# Nanobody mutations at a loop-rich site on a DUF2141 protein

This site on a DUF2141 domain-containing protein from Flavobacteriaceae posed a problem of mixed chemistry. Its strands presented mostly aromatic and aliphatic side chains, while its loops placed methionines and prolines among charged residues and backbone polar groups. A binder had to cover the nonpolar surface without leaving polar groups cut off from both water and a partner.

Target sequence: MKTLVLFIALAAINLITQAQETKGVTITVTVPNISSTEGSILFGLYDENTFMKAAPIQSAKGEIVNGVAKITFANVVNGEYGITCFHDVNNNERMDFEENGMPKENYGVSNNSMNYGPPIWSDAKFTVGSEDIALEIRL

Starting nanobody (VHH) sequence: QLQLVESGGGLVQAGGSLRLSCTASGSTGDMGWFRQGPGKEREFVAVIGWSDGSTYYVDSVKGRFTISRDNAKNTLYLQMNSLKSEDTAVYYCAAWAYPRAAFPSPWGKGTRVTVSS

This is the structural model for those sequences.
């Protein structure tokens, strides 16, 4: 009895210590009004060096529940970032194309910029400071 | 970082031909060409699939442009025939090099094509 209680208390202390060692903040991203229950939403978090240039620094997959997908990016340090996402309807983890080469799947960009070409860093970027933030991206 | 470098742009008269090249520094996945004309948004031109070599073109270039790839040279090509003044643009090479990405990444810096009458 006493030994089990001590072990549980030590485990709880370790969990608290791990949380305190976390640097940076959490970004919560919500995609509302998704018209289909098929597939999932794939998210990429980028900085200036990776946006439209390389793999995202973090990625996440959001399940669609009641027309909404919601994910978090954890441990995001101070800086400027951009987010892209798309509705991966067939769960193949890639953007599919129409016969004319245009993306088949709906997509979104941070700040909800409305470019008809590739996303632009200056339009998409947002600042992460010392507090958690929440964003909404519309497809 | 994967880099894409376009070349082959220039001044050409309407009805003429030009061949663009894009050399990649590493693995690319699918590759494509986009273009941006004066005062216009960047638009899709053509794409070639990595695994099966399938090709797709925007309607305005079908029958005039041919996308191809030389895997040994890691080079993408765009053969442009029967050029029109409306084909005047900066042409960009892009790759879908990373899974789970909504947009092609990276992009080249572009090569300018000017079609004069």
């Amino acid at each position: 009895m006493k030994t089990l209680v001590l072990f549980i208390a030590l485990a709880a202390i370790n969990l608290i210590t791990q949380a305190q060692e976390t640097k940076g903040v959490t970004i919560t991203v919500t995609v509302p009004n998704i018209s289909s229950t098929e597939g999932s939403i794939l998210f990429g978090l980028y900085d200036e060096n990776t946006f439209m240039k390389a793999a995202p620094i973090q990625s996440a997959k959001g399940e669609i529940v009641n027309g909404v997908a919601k994910i978090t990016f954890a441990n995001v340090v101070n800086g400027e970032y951009g987010i892209t996402c798309f509705h991966d309807v067939n769960n193949n983890e890639r953007m599919d194309f129409e016969e004319n080469g245009m993306p088949k799947e709906n997509y979104g960009v941070s700040n909800n910029s409305m470019n008809y070409g590739p996303p632009i860093w200056s339009d998409a970027k947002f600042t992460v400071g010392s507090e958690d933030i929440a964003l909404e991206i519309r497809l | 970082q994967l880099q894409l470098v376009e070349s082959g742009g220039g001044l050409v008269q309407a009805g003429g031909s030009l061949r663009l090249s894009c050399t990649a520094s590493g693995s690319t996945g699918d590759m494509g060409w986009f273009r941006q004309g004066p005062g216009k948004e960047r638009e899709f031109v053509a794409v070639i699939g990595w695994s099966d070599g399938s090709t797709y073109y925007v309607d305005s270039v079908k029958g005039r442009f041919t996308i191809s790839r030389d895997n040994a040279k890691n080079t993408l090509y765009l053969q442009m025939n029967s050029l029109k003044s409306e084909d005047t643009a900066v042409y960009y090479c892009a790759a879908w090099a990373y899974p789970r990405a909504a947009f092609p990444s990276p992009w080249g810096k572009g090569t300018r094509v000017t079609v004069s009458s």

Residues were numbered sequentially along each chain, with no antibody numbering scheme. All structures and binding outcomes were computational predictions, and none was measured.

## A101N

The A101N mutant was predicted to bind far more tightly than the starting design. Binder Ala101, in the CDR3 loop, had only grazed target Tyr46, Phe86 and Met95. Asparagine packed against Tyr46 and hydrogen-bonded to it and to the backbone of target Ala54. An amide can both donate and accept hydrogen bonds, which probably suited this meeting of strand and loop.

The pose also shifted, so the gain may not have been wholly local. Among other changes, binder Gln1 gained a hydrogen bond to the backbone of target Asn49, while binder Arg100 lost its packing against target Leu42. This mutant became the parent.

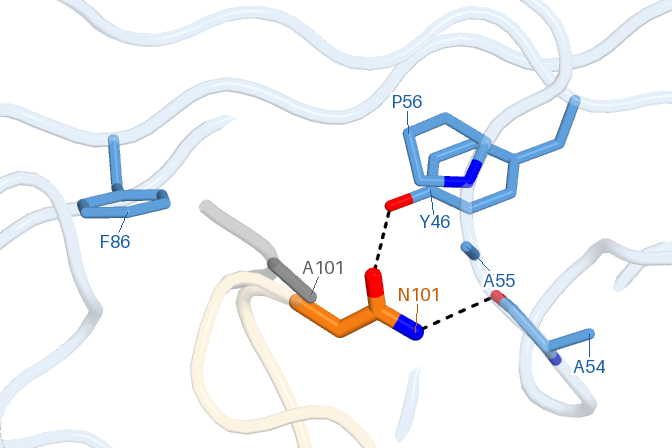
A101N is shown with the old side chain in gray, the new one in orange, and target Tyr46, Ala54, Ala55, Pro56 and Phe86 in blue. Each close-up shows one of several predicted models, with close polar atoms joined by dashes; the text goes by what most predictions agree on, which may be fewer bonds.

## R100L

With R100L, predicted binding was essentially unchanged. Binder Arg100 had hydrogen-bonded to the backbone of target Glu93, whereas leucine rested against target Pro56. Elsewhere, binder Ala102 gained contact with target Tyr107, and binder Phe34 lost contact with target Met102. The gains and losses apparently balanced, and the parent kept arginine.

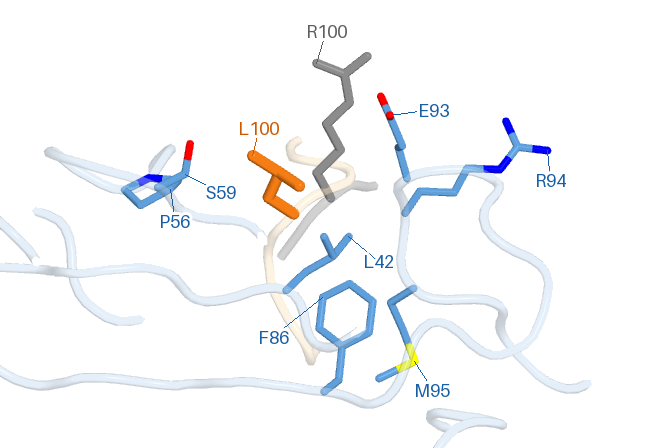
R100L is shown among target Leu42, Pro56, Phe86, Glu93 and Arg94.

## N101D

N101D was predicted to bind far worse than the parent. No reliable pose emerged, so the new contacts could not be read. Aspartate has nearly the shape of asparagine, but it is charged and its side chain cannot donate a hydrogen bond. Either difference could have upset the pairing with target Tyr46 and the Ala54 backbone.

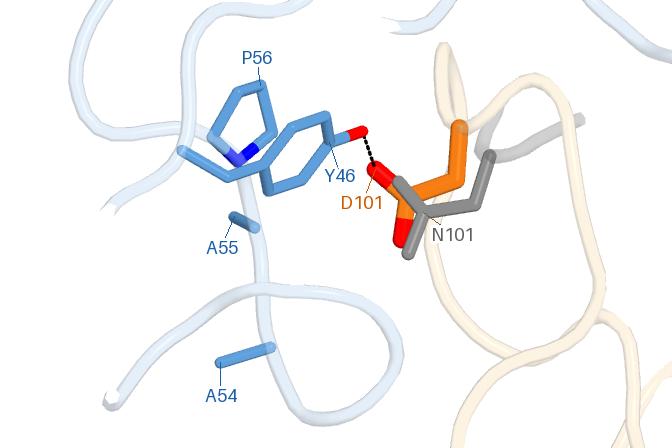
N101D is shown beside target Tyr46, Ala54, Ala55 and Pro56.

## N101G

The N101G mutant was predicted to bind much more weakly, and its placement on the target was uncertain. Glycine removed the side chain that had engaged target Tyr46 and Ala54, and it may also have loosened the binder loop. Avoiding a charge here was evidently not enough.

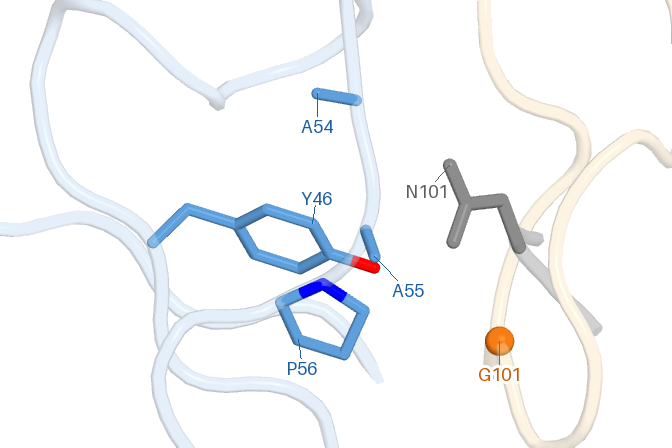
N101G is drawn with target Tyr46, Ala54, Ala55 and Pro56.

## N101L

Predicted binding fell sharply with N101L, which yielded no dependable complex. Leucine is close to asparagine in size but offers no side-chain hydrogen bonds to target Tyr46 or Ala54. This suggested that filling the space could not replace the amide's chemistry.

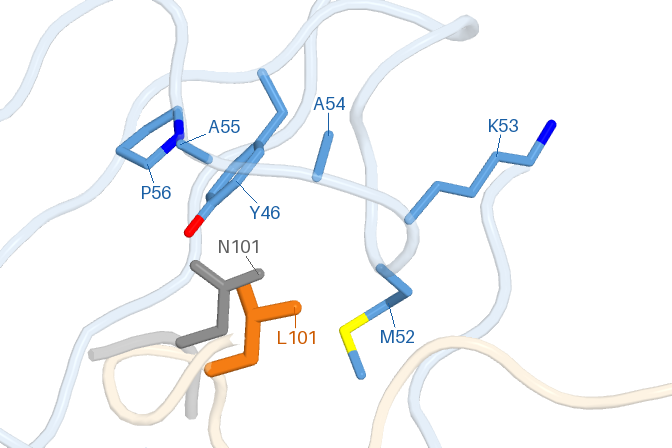
N101L is shown near target Tyr46 and the loop from Met52 to Pro56.

## P106S

The P106S mutant was predicted to bind far more weakly than the parent. Binder Pro106 had lain against target Lys53, and the serine version could not be placed with confidence. Proline restricts the backbone, so it may have helped to shape the end of CDR3, although that role could not be separated from its direct contact.

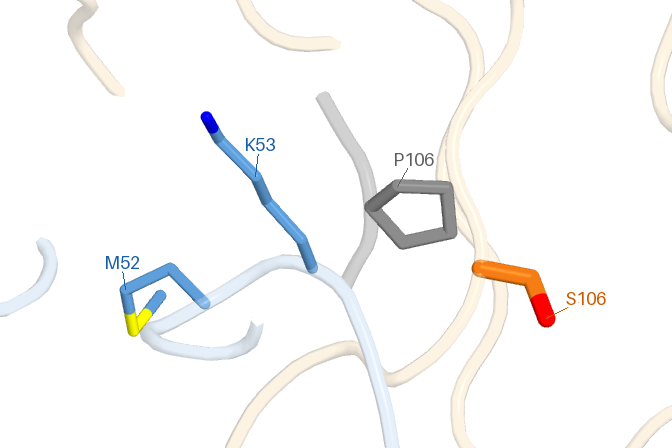
P106S is shown beside target Met52 and Lys53.

## A102I

A102I was predicted to bind better than the parent. Binder Ala102 had made only glancing contacts with a largely nonpolar patch. Isoleucine packed against target Met52, Thr84, Phe86, Met95, Tyr107 and Pro119, and its larger, branched side chain probably filled space that a methyl group had left open.

Binder Ser105 also gained a hydrogen bond to the backbone of target Met52. Some contacts were lost, including a hydrogen bond from binder Trp96 to the backbone of target Gly101. The mutation was kept, making A101N+A102I the parent.

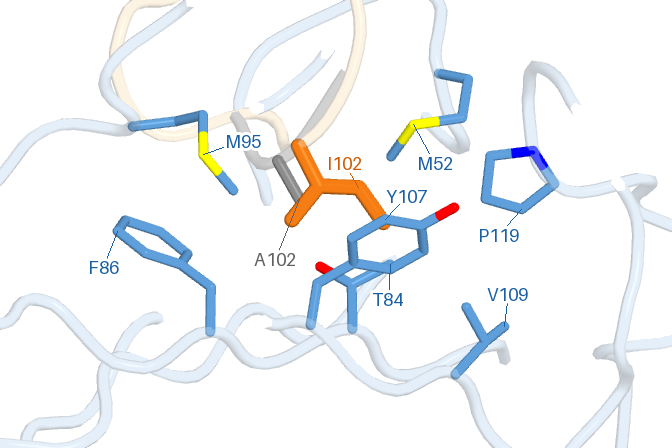
A102I is shown among target Met52, Thr84, Phe86, Met95, Tyr107, Val109 and Pro119.

## S105Y

With S105Y, the nanobody was predicted to bind far worse. Tyrosine still lay against target Met52 and Lys53, as binder Ser105 had, but the hydrogen bond to the Met52 backbone was gone. Binder Gln1 also lost its hold on target Asn49 and Ala54, and binder Pro106 parted from Lys53. The bulky ring probably disturbed the fit along this target loop while carrying its hydroxyl too far out to replace serine's.

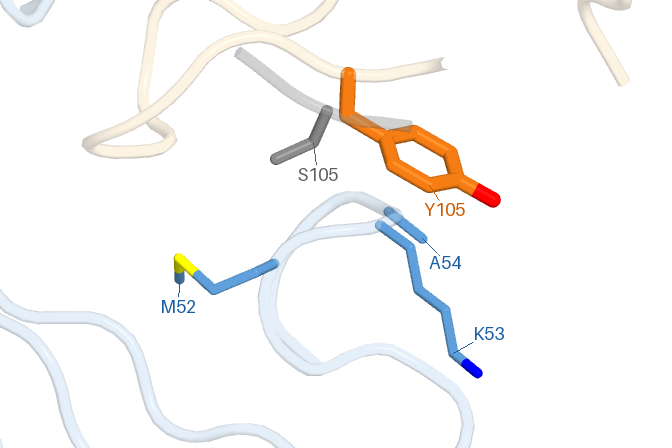
S105Y is shown next to target Met52, Lys53 and Ala54.

## S105G

The S105G mutant was predicted to bind more weakly than the parent. Glycine lost the hydrogen bond to the target Met52 backbone and only brushed Met52 and Lys53. The penalty was smaller than with tyrosine, consistent with both mutants losing a useful bond and tyrosine adding unwelcome bulk.

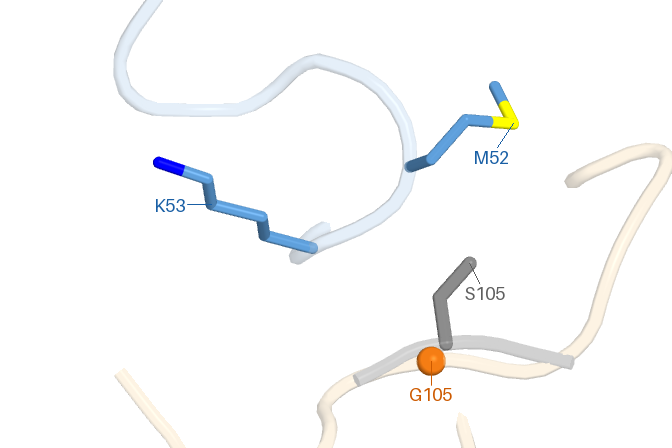
S105G is drawn with target Met52 and Lys53.

## N101Y

N101Y was predicted to bind much worse, and no trustworthy pose was obtained. Tyrosine can form hydrogen bonds, but its hydroxyl sits at the far end of a rigid ring. It probably could not reproduce the short reach of binder Asn101 to target Tyr46 and Ala54.

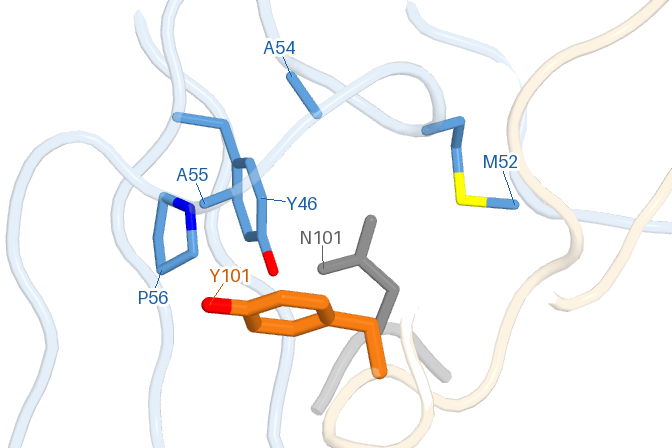
N101Y is shown with target Tyr46, Met52, Ala54, Ala55 and Pro56.

## N101W

Far weaker binding was predicted for N101W, whose bound arrangement also remained uncertain. Tryptophan has a hydrogen-bond donor, but its indole was presumably too large for the place that asparagine had occupied beside target Tyr46.

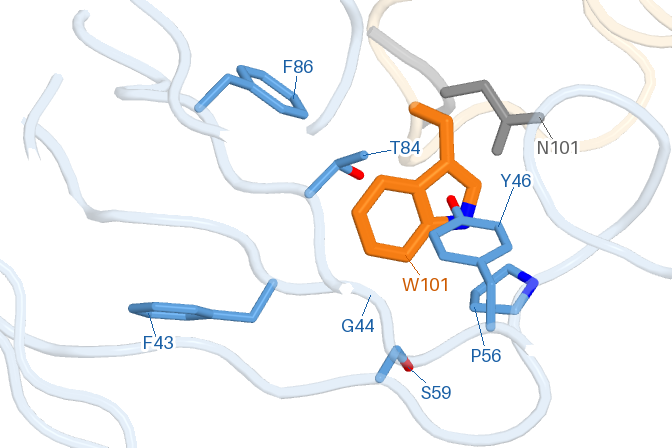
N101W is shown among target Phe43, Gly44, Tyr46, Pro56, Ser59, Thr84 and Phe86.

## P104Y

The P104Y mutant was predicted to bind far worse than the parent. Binder Pro104 had only skimmed target Phe97 and Gly101, and the mutant gave no reliable pose, so contacts did not explain the loss. Proline may have supported the loop's conformation, or tyrosine may have lacked room.

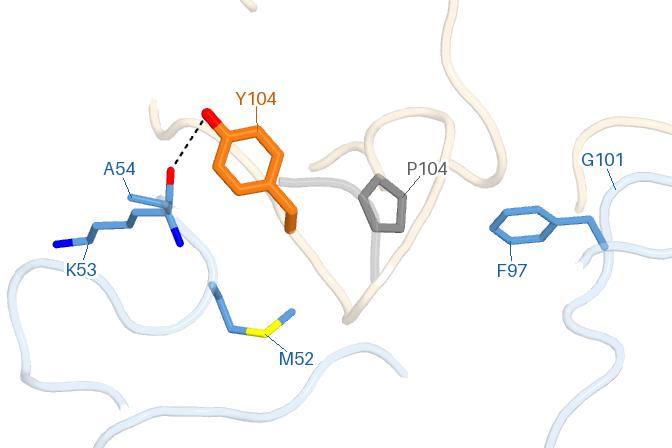
P104Y is shown with target Met52, Lys53, Ala54, Phe97 and Gly101.

## N101L on the A101N+A102I parent

Made again with binder Ile102 present, N101L was predicted to bind much more weakly than the parent. This time a shifted pose emerged, with leucine against target Met52 and without the hydrogen bonds to target Tyr46 and Ala54.

Binder Gln1 lost its contacts with target Asn49 and Ala54. New interactions appeared, including a salt bridge between binder Asp30 and target Arg94, but they evidently did not compensate. Fuller packing at the neighbouring position had not made the amide dispensable.

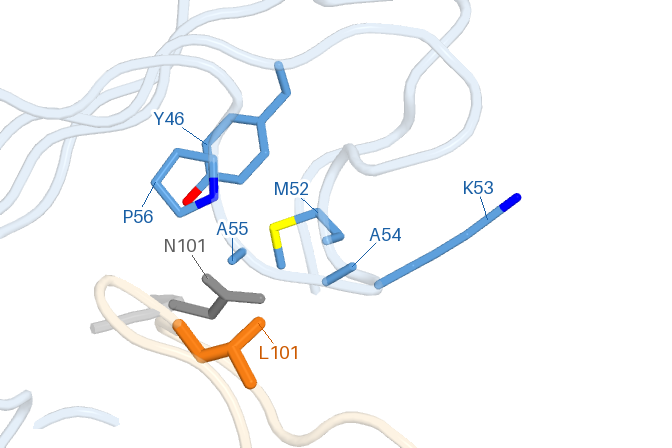
N101L is drawn with target Tyr46, Met52, Lys53, Ala54, Ala55 and Pro56.

## R100L on the A101N+A102I parent

In this background, the R100L mutant was predicted to bind more tightly. The parent's Arg100 had only marginal contact with target Tyr46, Phe86, Glu93, Arg94 and Met95. Leucine settled against the nonpolar side chains of target Leu42, Pro56 and Phe86, although binder Pro106 lost contact with target Lys53.

In the earlier parent, the same mutation had cost a hydrogen bond, and leucine had packed only against Pro56. Here there was less to give up and more packing to gain, which plausibly explained the different outcome. The mutation was carried forward.

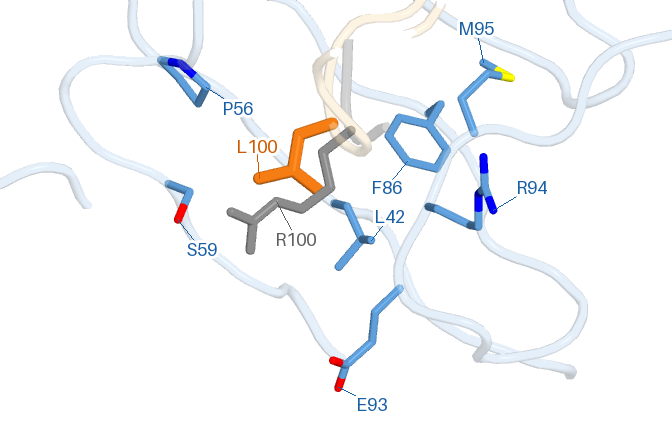
R100L is drawn with target Leu42, Pro56, Phe86, Glu93, Arg94 and Met95.

## S105D

S105D was predicted to bind far more weakly than the parent. Binder Ser105 had hydrogen-bonded to the backbone of target Met52 and rested against Met52 and Lys53, but the mutant's pose was too uncertain to show what replaced those contacts. Aspartate lacks serine's hydrogen-bond donor, and its charge may have been costly to bury against this loop, even with a lysine nearby. The parent kept serine.

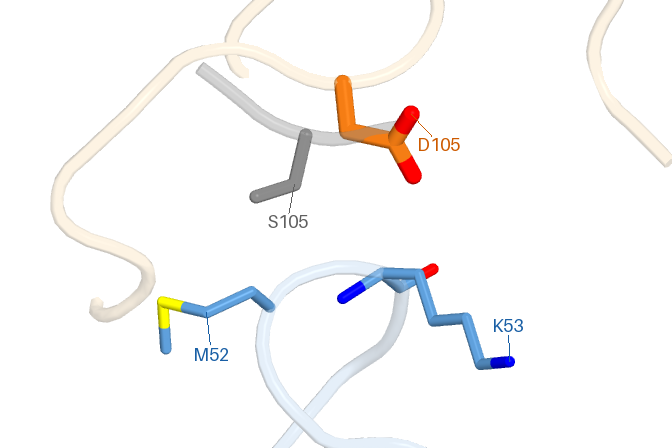
S105D is shown beside target Met52 and Lys53.

## R100L+A101N+A102I

The best design overall was R100L+A101N+A102I. It was predicted to bind far better than the starting nanobody, and its interface was modelled with confidence.

Final sequence: QLQLVESGGGLVQAGGSLRLSCTASGSTGDMGWFRQGPGKEREFVAVIGWSDGSTYYVDSVKGRFTISRDNAKNTLYLQMNSLKSEDTAVYYCAAWAYPLNIFPSPWGKGTRVTVSS

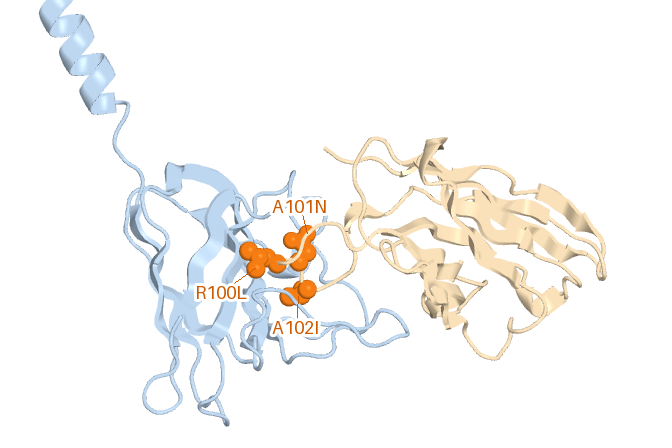
The whole final complex is shown with the target in pale blue, the binder in pale orange and the R100L+A101N+A102I side chains as orange spheres.

CDR3 carried most of the modelled interface. Around the mutated positions, binder Trp96 lay against target Phe97 and Gly101, binder Tyr98 covered target Lys53 to Ala55, and binder Pro99 shared a backbone hydrogen bond with target Met95. Binder Phe103 met a patch that included target Met102, Tyr107 and Pro119. These positions were not varied, so their preferences remained untested.

The predictions favored a small, neutral amide flanked by aliphatic side chains: binder Asn101 to hydrogen-bond with target Tyr46 and Ala54, binder Ile102 to fill the patch around target Phe86 and Tyr107, and, once that isoleucine was present, binder Leu100 to cover target Leu42 and Pro56. They also favored a small hydrogen-bonding serine at binder position 105, facing the target Met52 backbone, and keeping the prolines at 104 and 106 over the single replacement tried for each. The changes to avoid were acidic, purely nonpolar, tiny or aromatic residues at 101, and a bulky ring, a negative charge or no side chain at 105.